Substitutions in a nanobody against Death on curing protein

The target is Death on curing protein from Rhizobiaceae.

Target sequence: MPAEAIIKFNRQQVALTEENYALLFPEKLDGAIMRPQNSFYYDGNSDVVSLSVNLMLSVASAHAFEQGNKRTGFVSGYAFLLSNGYDIRADLLDSAYLGQAFTDLIKRVRTASEFEAILKANVFAV

Starting nanobody, numbered sequentially rather than by an antibody scheme: QVQLVESGGGVVQPGRSLRLSCAASGFTGDFLEAGWYRQAPGKQRELVASITWDGSIINYADSVKGRFTISRDNSKNTMYLQMNSLKPEDTAVYYCARRDFDPGSALGVSAYWGQGTQVTVSS

Co-folded model of the target and the binder:
């Protein structure tokens, strides 16, 4: 997932809410992108859903942007999933359930494995 | 107010072609993914074709590969589905959909759907 795509996603998120756009820590963004790449190349992780969740967490937790880090994290992982030929059921994507599950993941109330299980049950190949 | 409007549906004979259009208005951001879905009577809605935000990934249902082509015109904010070699089993209501940024969502993204256009392929 290229950094310029993630930056575009954050700009879109914050523009729509009139939140301030700033990429405060470009190096933290670069580090967040590297984590799922390292998992793929060095740990042999080829599970697209697992890599997607890794990206979501990495970007959301890096706090590279002034605002919108959580939303940018999810959208970045979702775009990665789409780019790898998978989509999420629309019913789940629009649900309060998935939104709460992702919030719980970021707050460390829900594990990454639990969140991956929710996605794996609700993604489909295209 | 955001709106997706499909057009180009109709009644055609098998083997003929139709081109569907999906015009988007009121969207202030870009989409993450856009596509065409269809629903035949008594069946679940199924993906027909999709395209990602950067155009790098285009997906088709197996039943339409080689016959249908999705495309977009960024200058007109319009997405198209060219449907060639139509078969009776292609008869359905065709919907366009977008997954767009939605900052009101905890996830930052939501799906938007058009109202649908009927395609009927019959002798």
């Amino acid at each position: 997932m290229p950094a310029e795509a993630i930056i575009k996603f954050n700009r879109q998120q914050v523009a729509l809410t009139e939140e301030n756009y700033a990429l405060l820590f470009p190096e933290k963004l670069d580090g967040a992108i590297m984590r799922p790449q390292n998992s793929f190349y060095y740990d042999g992780n080829s599970d697209v859903v697992s890599l997607s969740v890794n990206l979501m967490l990495s970007v959301a937790s890096a706090h590279a942007f002034e605002q919108g880090n959580k939303r940018t994290g999810f959208v970045s992982g979702y775009a990665f999933l789409l780019s790898n030929g998978y989509d999420i059921r629309a019913d789940l994507l629009d649900s309060a359930y998935l939104g709460q599950a992702f919030t719980d993941l970021i707050k460390r109330v829900r594990t990454a494995s639990e969140f991956e299980a929710i996605l794996k049950a609700n993604v489909f190949a295209v | 107010q955001v709106q997706l409007v499909e057009s180009g549906g109709g009644v055609v004979q098998p083997g003929r072609s139709l081109r569907l259009s999906c015009a988007a208005s009121g969207f202030t951001g870009d989409f993450l993914e856009a596509g065409w879905y269809r629903q035949a009577p008594g069946k679940q809605r199924e993906l027909v074709a999709s395209i990602t935000w950067d155009g790098s990934i285009i997906n088709y249902a197996d039943s339409v590969k080689g016959r249908f082509t999705i495309s977009r015109d960024n200058s007109k904010n319009t997405m198209y589905l060219q449907m060639n070699s139509l078969k009776p089993e292609d008869t359905a209501v065709y919907y366009c959909a977008r997954r767009d940024f939605d900052p009101g969502s905890a996830l930052g993204v939501s799906a938007y759907w058009g109202q649908g256009t009927q395609v009927t392929v019959s002798s």

All structures and binding changes here are computed predictions, not measurements.

1. Problem: What do T52I and W53E, together in CDR2, do to the starting design? Solution: Predicted affinity is lower, and the starting design stays. Binder Thr52 has no stable partner, whereas Trp53 rests against target Phe9 and Ala79. A carboxylate plausibly suits that nonpolar patch poorly, but the variant cannot be placed reliably, and neither substitution is tested alone.

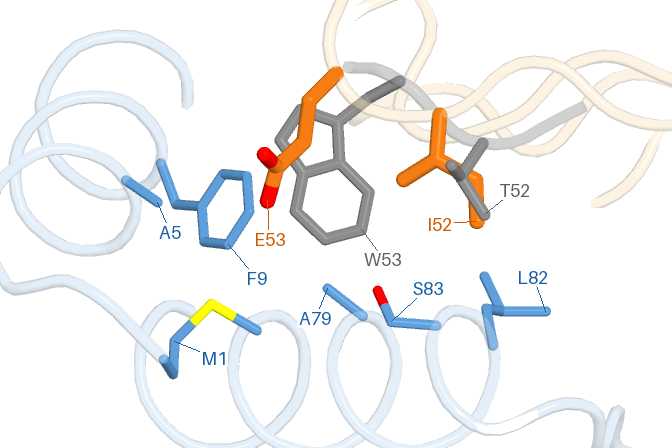
W53E and T52I, with old side chains in gray, new ones in orange, and target residues including Phe9, Ala79 and Leu82 in blue. The close-ups each come from a single predicted structure, whose polar contacts are dashed; the description keeps to bonds found in a majority of the models.

2. Problem: How does L107F in CDR3 fare? Solution: It ranks worse than the start and is dropped. Binder Leu107 nestles among target Phe74, Leu93, Leu98, Gly99 and Phe102. Phenylalanine is also hydrophobic, so its rigid, bulkier shape may be the difficulty, though its contacts are too uncertain to tell.

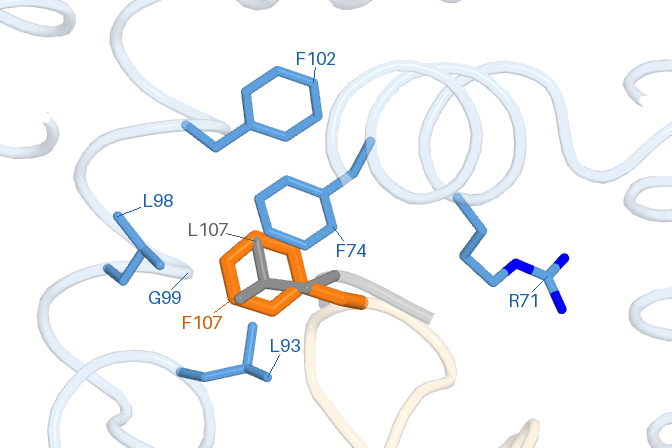
L107F among target Phe74, Leu93, Leu98 and Phe102.

3. Problem: What follows from I57T in CDR2? Solution: Predicted affinity is higher, making this the best design so far. Binder Ile57 lies against target Ser83, which the smaller threonine only grazes. Elsewhere, binder Trp53 and Arg99 gain hydrogen bonds to the target backbone at Ala79 and Ile88, respectively. A smaller, more polar residue may let the interface settle.

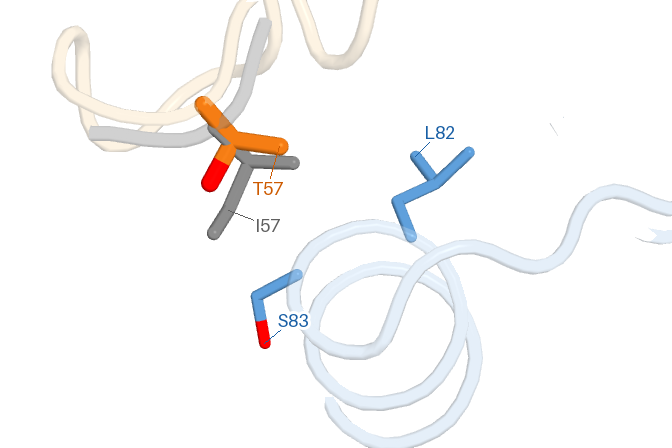
I57T beside target Leu82 and Ser83.

4. Problem: With Thr57 carried forward, what about L32V in CDR1 plus S110A in CDR3? Solution: The design ranks far worse and is discarded. Binder Leu32 meets target Phe9, Val75 and Tyr78, while binder Ser110 only skims target Leu93 and Asp94. Valine may be too short to fill the space leucine leaves, but with paired substitutions and no dependable structure, that remains an inference.

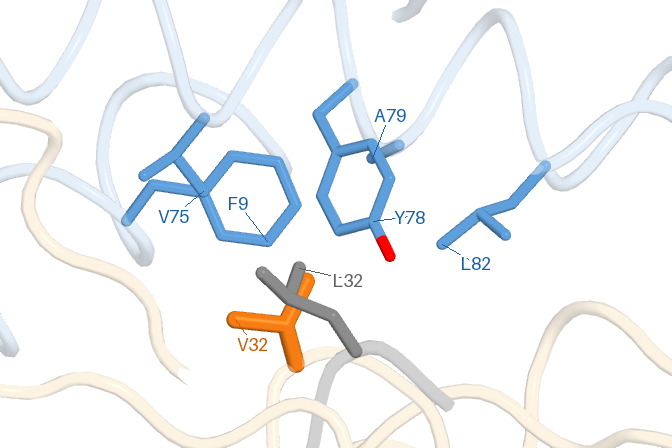
L32V facing target Phe9, Val75 and Tyr78.

5. Problem: Where do T52N in CDR2 and D102S in CDR3 lead? Solution: This design ranks better, and both substitutions are kept. Binder residue 52 trades contact with target Leu82 for a hydrogen bond to Ser83, a natural partner for an amide. Binder Ser102 brushes target Leu16, where aspartate has no lasting contact. The backbone of binder Asp30 also bonds to target Gln12, although binder Trp53 loses its bond to target Ala79. The credit belongs to the pair.

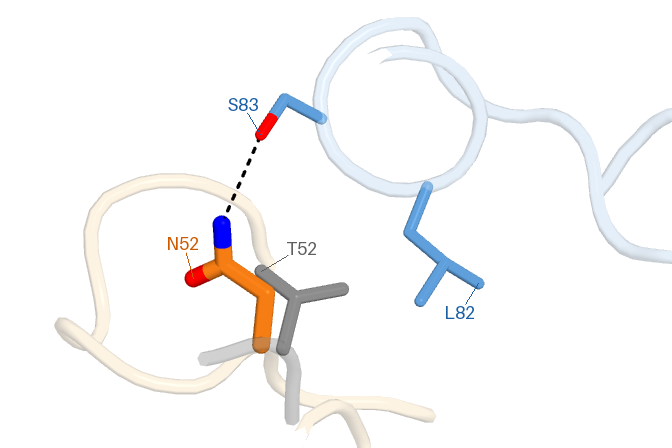
T52N next to target Leu82 and Ser83.

6. Problem: What does the charge reversal E33K in CDR1 do? Solution: Predicted affinity is about the same, so Glu33 stays. Both side chains touch target Leu82, and lysine replaces a like-charge encounter with target Asp87 by a salt bridge. However, binder Asn52 and Thr57 lose their hydrogen bonds to target Ser83 as others form nearby. The gains and losses may cancel.

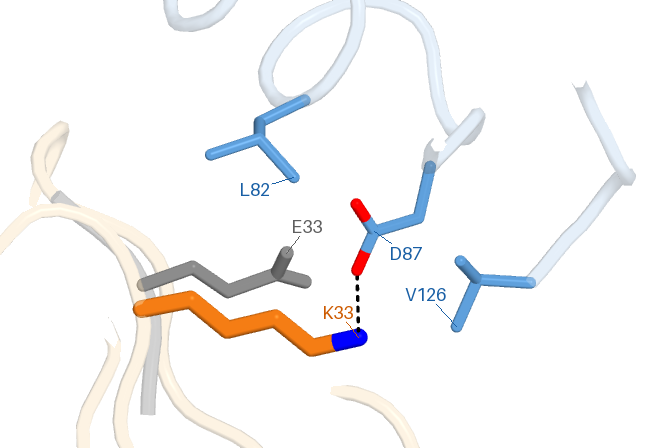
E33K with target Leu82, Asp87 and Val126.

7. Problem: How does L107F behave in the best design so far? Solution: It ranks worse, and leucine remains. The ring keeps leucine's contacts with target Phe74, Leu98, Gly99 and Phe102, and the residue's backbone bonds to target Gln13. Yet binder Arg99, Val109 and Ala111 lose their respective contacts with target Ile88, Phe74 and Ala90. The pocket seems to admit the ring at the expense of the surrounding loop.

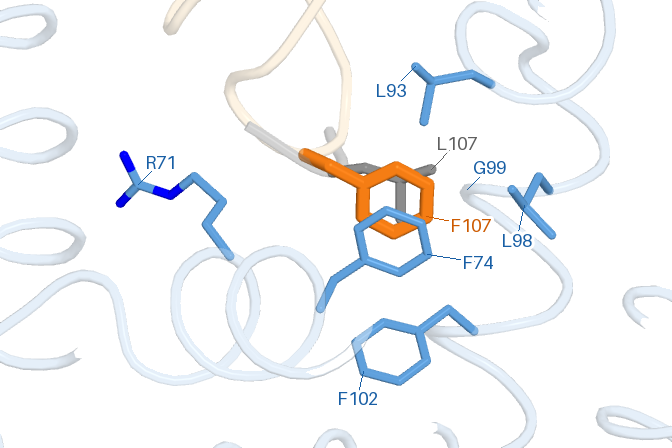
L107F amid target Phe74, Leu98, Gly99 and Phe102.

8. Problem: What is the effect of G108W in CDR3? Solution: Predicted affinity is lower, so glycine is retained. Its backbone hydrogen bond to target Gln13 gives way to tryptophan contacts with target Lys70, Arg71, Phe74 and Phe102. Meanwhile, binder Val109 leaves target Phe74 and Val75, and binder Arg99 loses its hydrogen bond to target Tyr78. The added bulk probably unseats the loop.

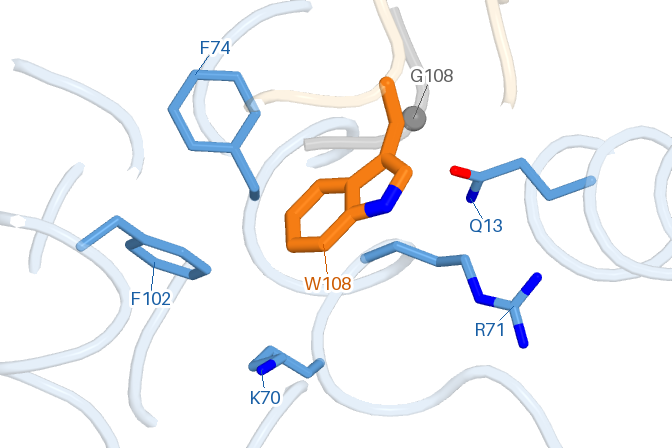
G108W near target Gln13, Lys70, Arg71 and Phe74.

9. Problem: What if CDR3 takes both L107Y and S110R? Solution: The design ranks far worse and is set aside. In the target pocket, tyrosine reaches Leu93 but loses Phe102. Binder Arg110 forms a salt bridge with target Asp94, which serine hardly reaches. Against that, hydrogen bonds to target Gln12 and Ser83 disappear, suggesting a wider disturbance that cannot be pinned on either substitution.

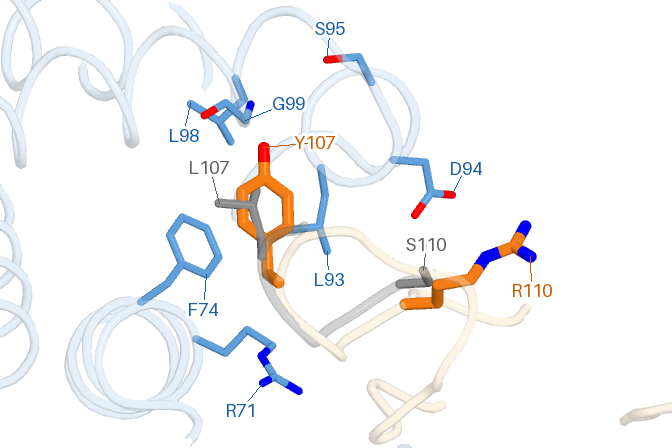
L107Y and S110R with target Phe74, Leu93 and Asp94.

10. Problem: And if CDR3 instead takes L107M and V109L? Solution: The ranking is essentially unchanged, and neither is adopted. Methionine holds target Phe74, Gly99 and Phe102 but not Leu98; binder Leu109 holds target Val75 and Tyr78 but not Phe74. In CDR2, Trp53 gains contacts while Thr57 lets go of target Ser83. Nonaromatic hydrophobic side chains appear tolerated, at least in this combination.

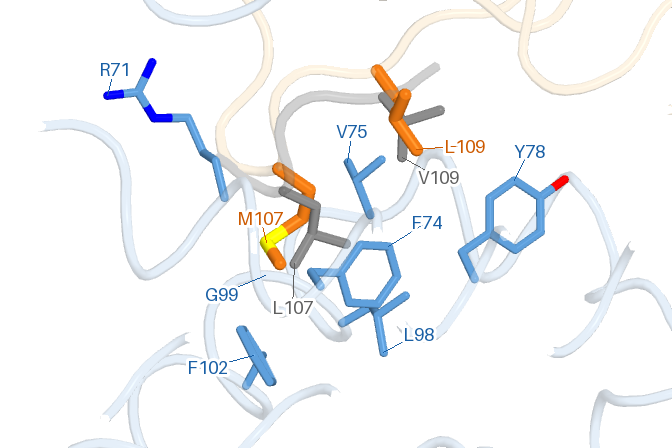
L107M and V109L against target Phe74, Val75, Tyr78 and Phe102.

11. Problem: What comes of E33G in CDR1 with A106G in CDR3? Solution: Predicted affinity is higher, and this becomes the best design so far. Binder Gly33 gives up most contact with target Leu82 but removes the negative charge beside target Asp87. Binder residue 106 only brushes target Lys70 and Arg71, before and after. Binder Asn59 gains a hydrogen bond to the backbone of target Val126, while binder Arg99 and Phe101 reach target Ala90 and Leu16, respectively. Relief of repulsion may help, but lysine also removes it without benefit, so smaller size or loop flexibility may matter too.

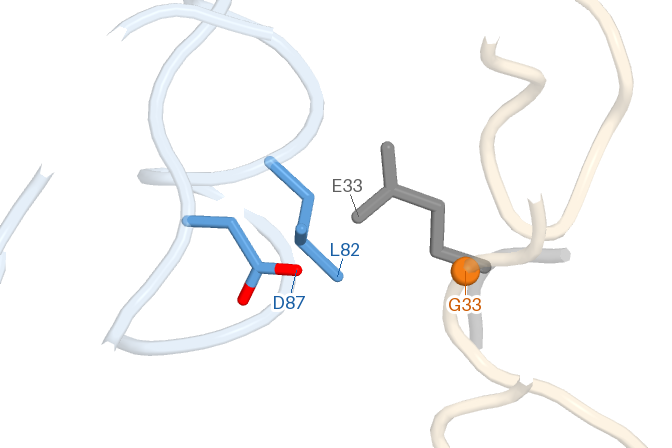
E33G beside target Leu82 and Asp87.

12. Problem: From there, how do G33D in CDR1 and L107F in CDR3 compare? Solution: The pair ranks far worse and is not kept. Aspartate restores contact with target Leu82, and phenylalanine again occupies leucine's pocket, but CDR2 loses its hydrogen bonds to target Ser83 and Val126. L107F alone costs less in earlier designs, so an acid near target Asp87 may add to the penalty.

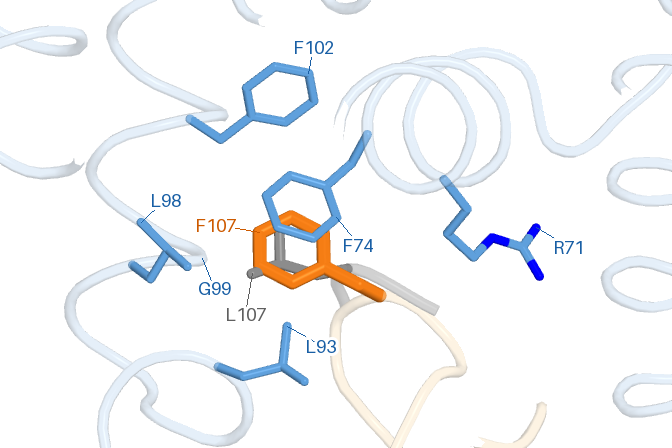
L107F surrounded by target Phe74, Leu98 and Phe102.

13. Problem: What happens with T28S in CDR1 and R99G in CDR3? Solution: Predicted affinity is far lower, and both are dropped. Binder residue 28 exchanges a glancing contact with target Leu16 for a hydrogen bond to Gln12. Glycine, however, forfeits nearly all of arginine's hold on the target: the salt bridge to Asp87, hydrogen bonds to Tyr78 and the Ile88 backbone, and packing against Tyr78 and Ala90. That loss is the likelier cause, although it is not isolated.

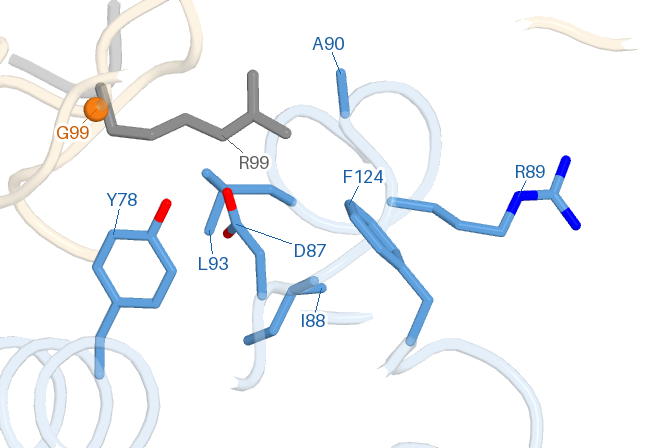
R99G opposite target Tyr78, Asp87, Ile88 and Ala90.

14. Problem: How does the design respond to T57I in CDR2 combined with L107F in CDR3? Solution: It ranks far worse, leaving the best design so far in place. Isoleucine still touches target Ser83 but lacks threonine's hydroxyl, and the hydrogen bond now present to that residue's backbone disappears. Phenylalanine keeps leucine's pocket partners, while binder Asn52 and Asn59 lose their bonds to target Ser83 and Val126. Earlier single substitutions favor both threonine and leucine, so each change probably contributes.

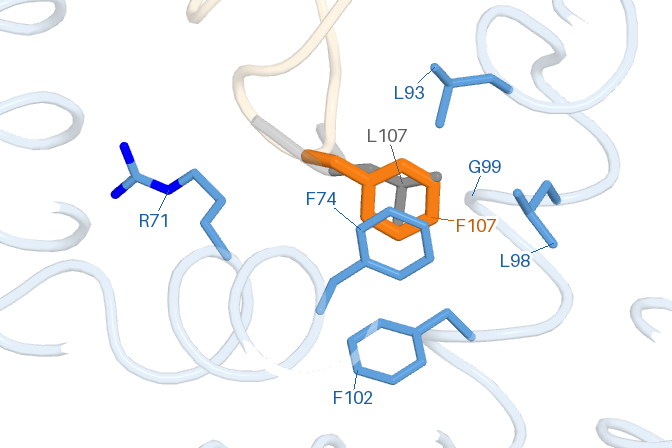
L107F with target Arg71, Phe74, Leu98 and Phe102.

15. Problem: What do G29A in CDR1 and F101L in CDR3 bring? Solution: Predicted affinity hardly moves, and neither is carried forward. Alanine loses glycine's faint contact with target Gln12 and Leu16. Leucine keeps target Gln12 and Val75 but gives up Phe9, Gln13 and Leu16. Binder Trp53 regains its bond to the backbone of target Ala79, though the contacts do not fully explain the tolerance.

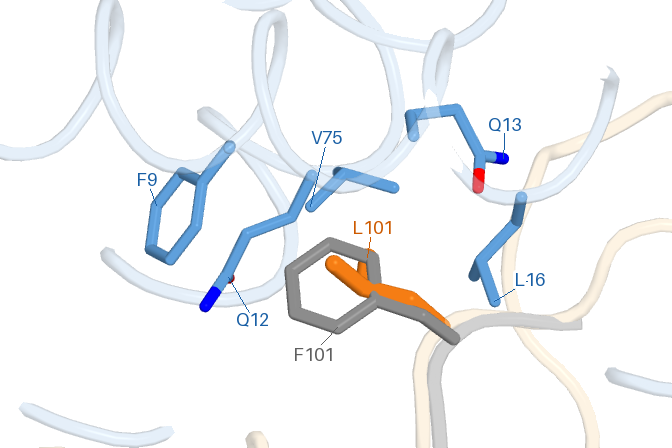
F101L near target Phe9, Gln12, Leu16 and Val75.

16. Problem: How does D30L in CDR1 rank? Solution: It ranks about level, so Asp30 stays. Leucine lies along target Lys8 and Gln12, where aspartate only just reaches Gln12. Binder Thr28 gains a bond to target Gln12, but binder Phe101 slips from target Leu16 and Val75, and binder Asn59 loses its bond to target Val126. The exchange appears even.

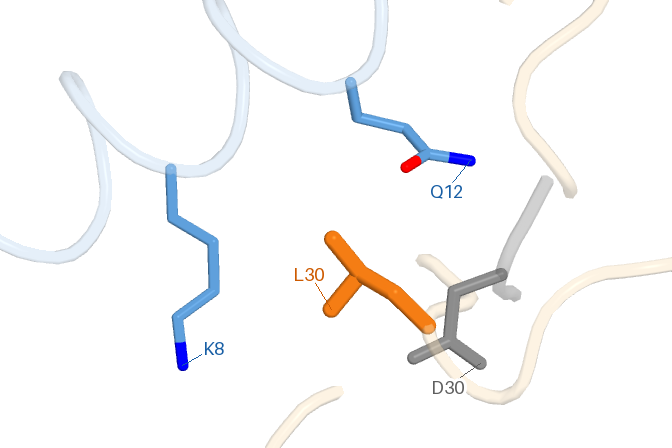
D30L alongside target Lys8 and Gln12.

17. Problem: What results from R99Q with L107D, both in CDR3? Solution: Predicted affinity is far lower, and the pair is rejected. No trustworthy arrangement of the complex emerges, so the explanation rests on the old contacts. Glutamine cannot reproduce arginine's salt bridge with target Asp87, and aspartate would bury a charge among target Phe74, Leu98 and Phe102. Either could be costly.

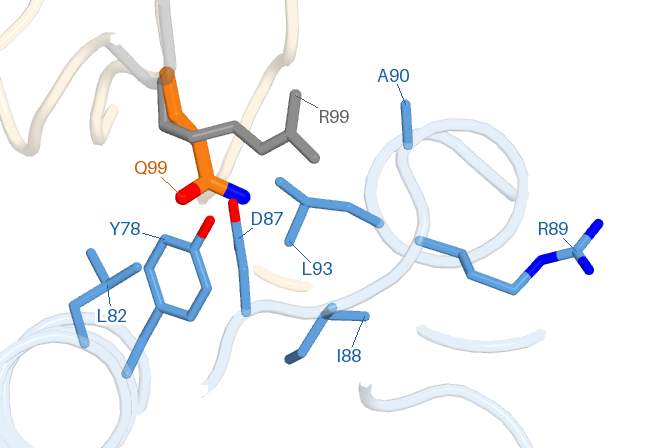
R99Q, overlaid on the earlier design's pose, with target Tyr78, Asp87 and Ile88.

18. Problem: What does N59Q in CDR2 do? Solution: The design ranks much the same, and Asn59 remains. The longer amide still leans against target Val126 but loses the hydrogen bond to its backbone, suggesting that this bond matters little on its own.

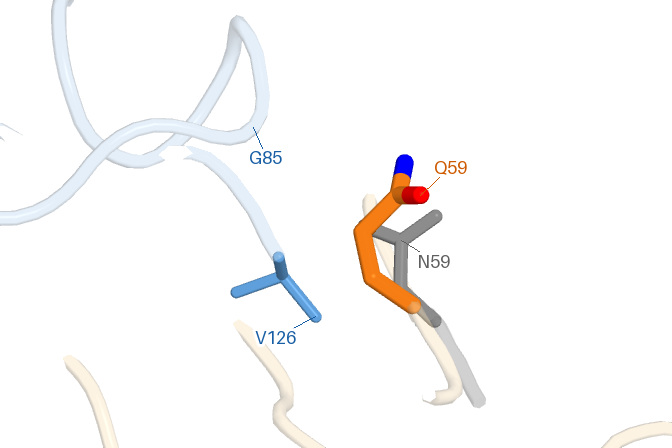
N59Q beside target Gly85 and Val126.

The overall best is design 11, which carries E33G, T52N, I57T, D102S and A106G. It ranks far better than the start, and its interface is predicted with confidence.

Final sequence: QVQLVESGGGVVQPGRSLRLSCAASGFTGDFLGAGWYRQAPGKQRELVASINWDGSTINYADSVKGRFTISRDNSKNTMYLQMNSLKPEDTAVYYCARRDFSPGSGLGVSAYWGQGTQVTVSS

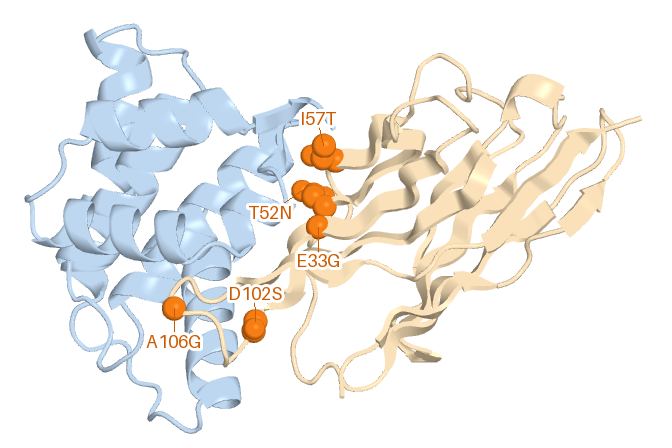
The final complex, with the target in pale blue, the binder in pale orange, and side chains that differ from the start as orange spheres.

What, then, does this target want from a binder? The predictions favor hydrophobic side chains fitted to its helices. Binder Leu107 fills the pocket of target Phe74, Leu98, Gly99 and Phe102, while binder Leu32, Trp53 and Val109 cover the surface around target Phe9, Val75, Tyr78 and Ala79. Binder Arg99 appears to be the polar anchor, engaging target Tyr78, Asp87 and Ile88, and binder Gly108 offers its backbone to target Gln13.

Around this core, the predictions favor small polar residues at binder positions 52 and 57, facing target Ser83, and glycine at binder positions 33 and 106, although only Thr57 shows its benefit alone. Binder positions 30, 59 and 101 tolerate the alternatives tried. The predictions disfavor aromatic bulk at binder positions 107 and 108, along with the paired substitutions that remove Arg99, shorten Leu32, or put an acid at position 33, 53 or 107. A new salt bridge or a larger side chain brings no predicted gain here when established contacts loosen around it.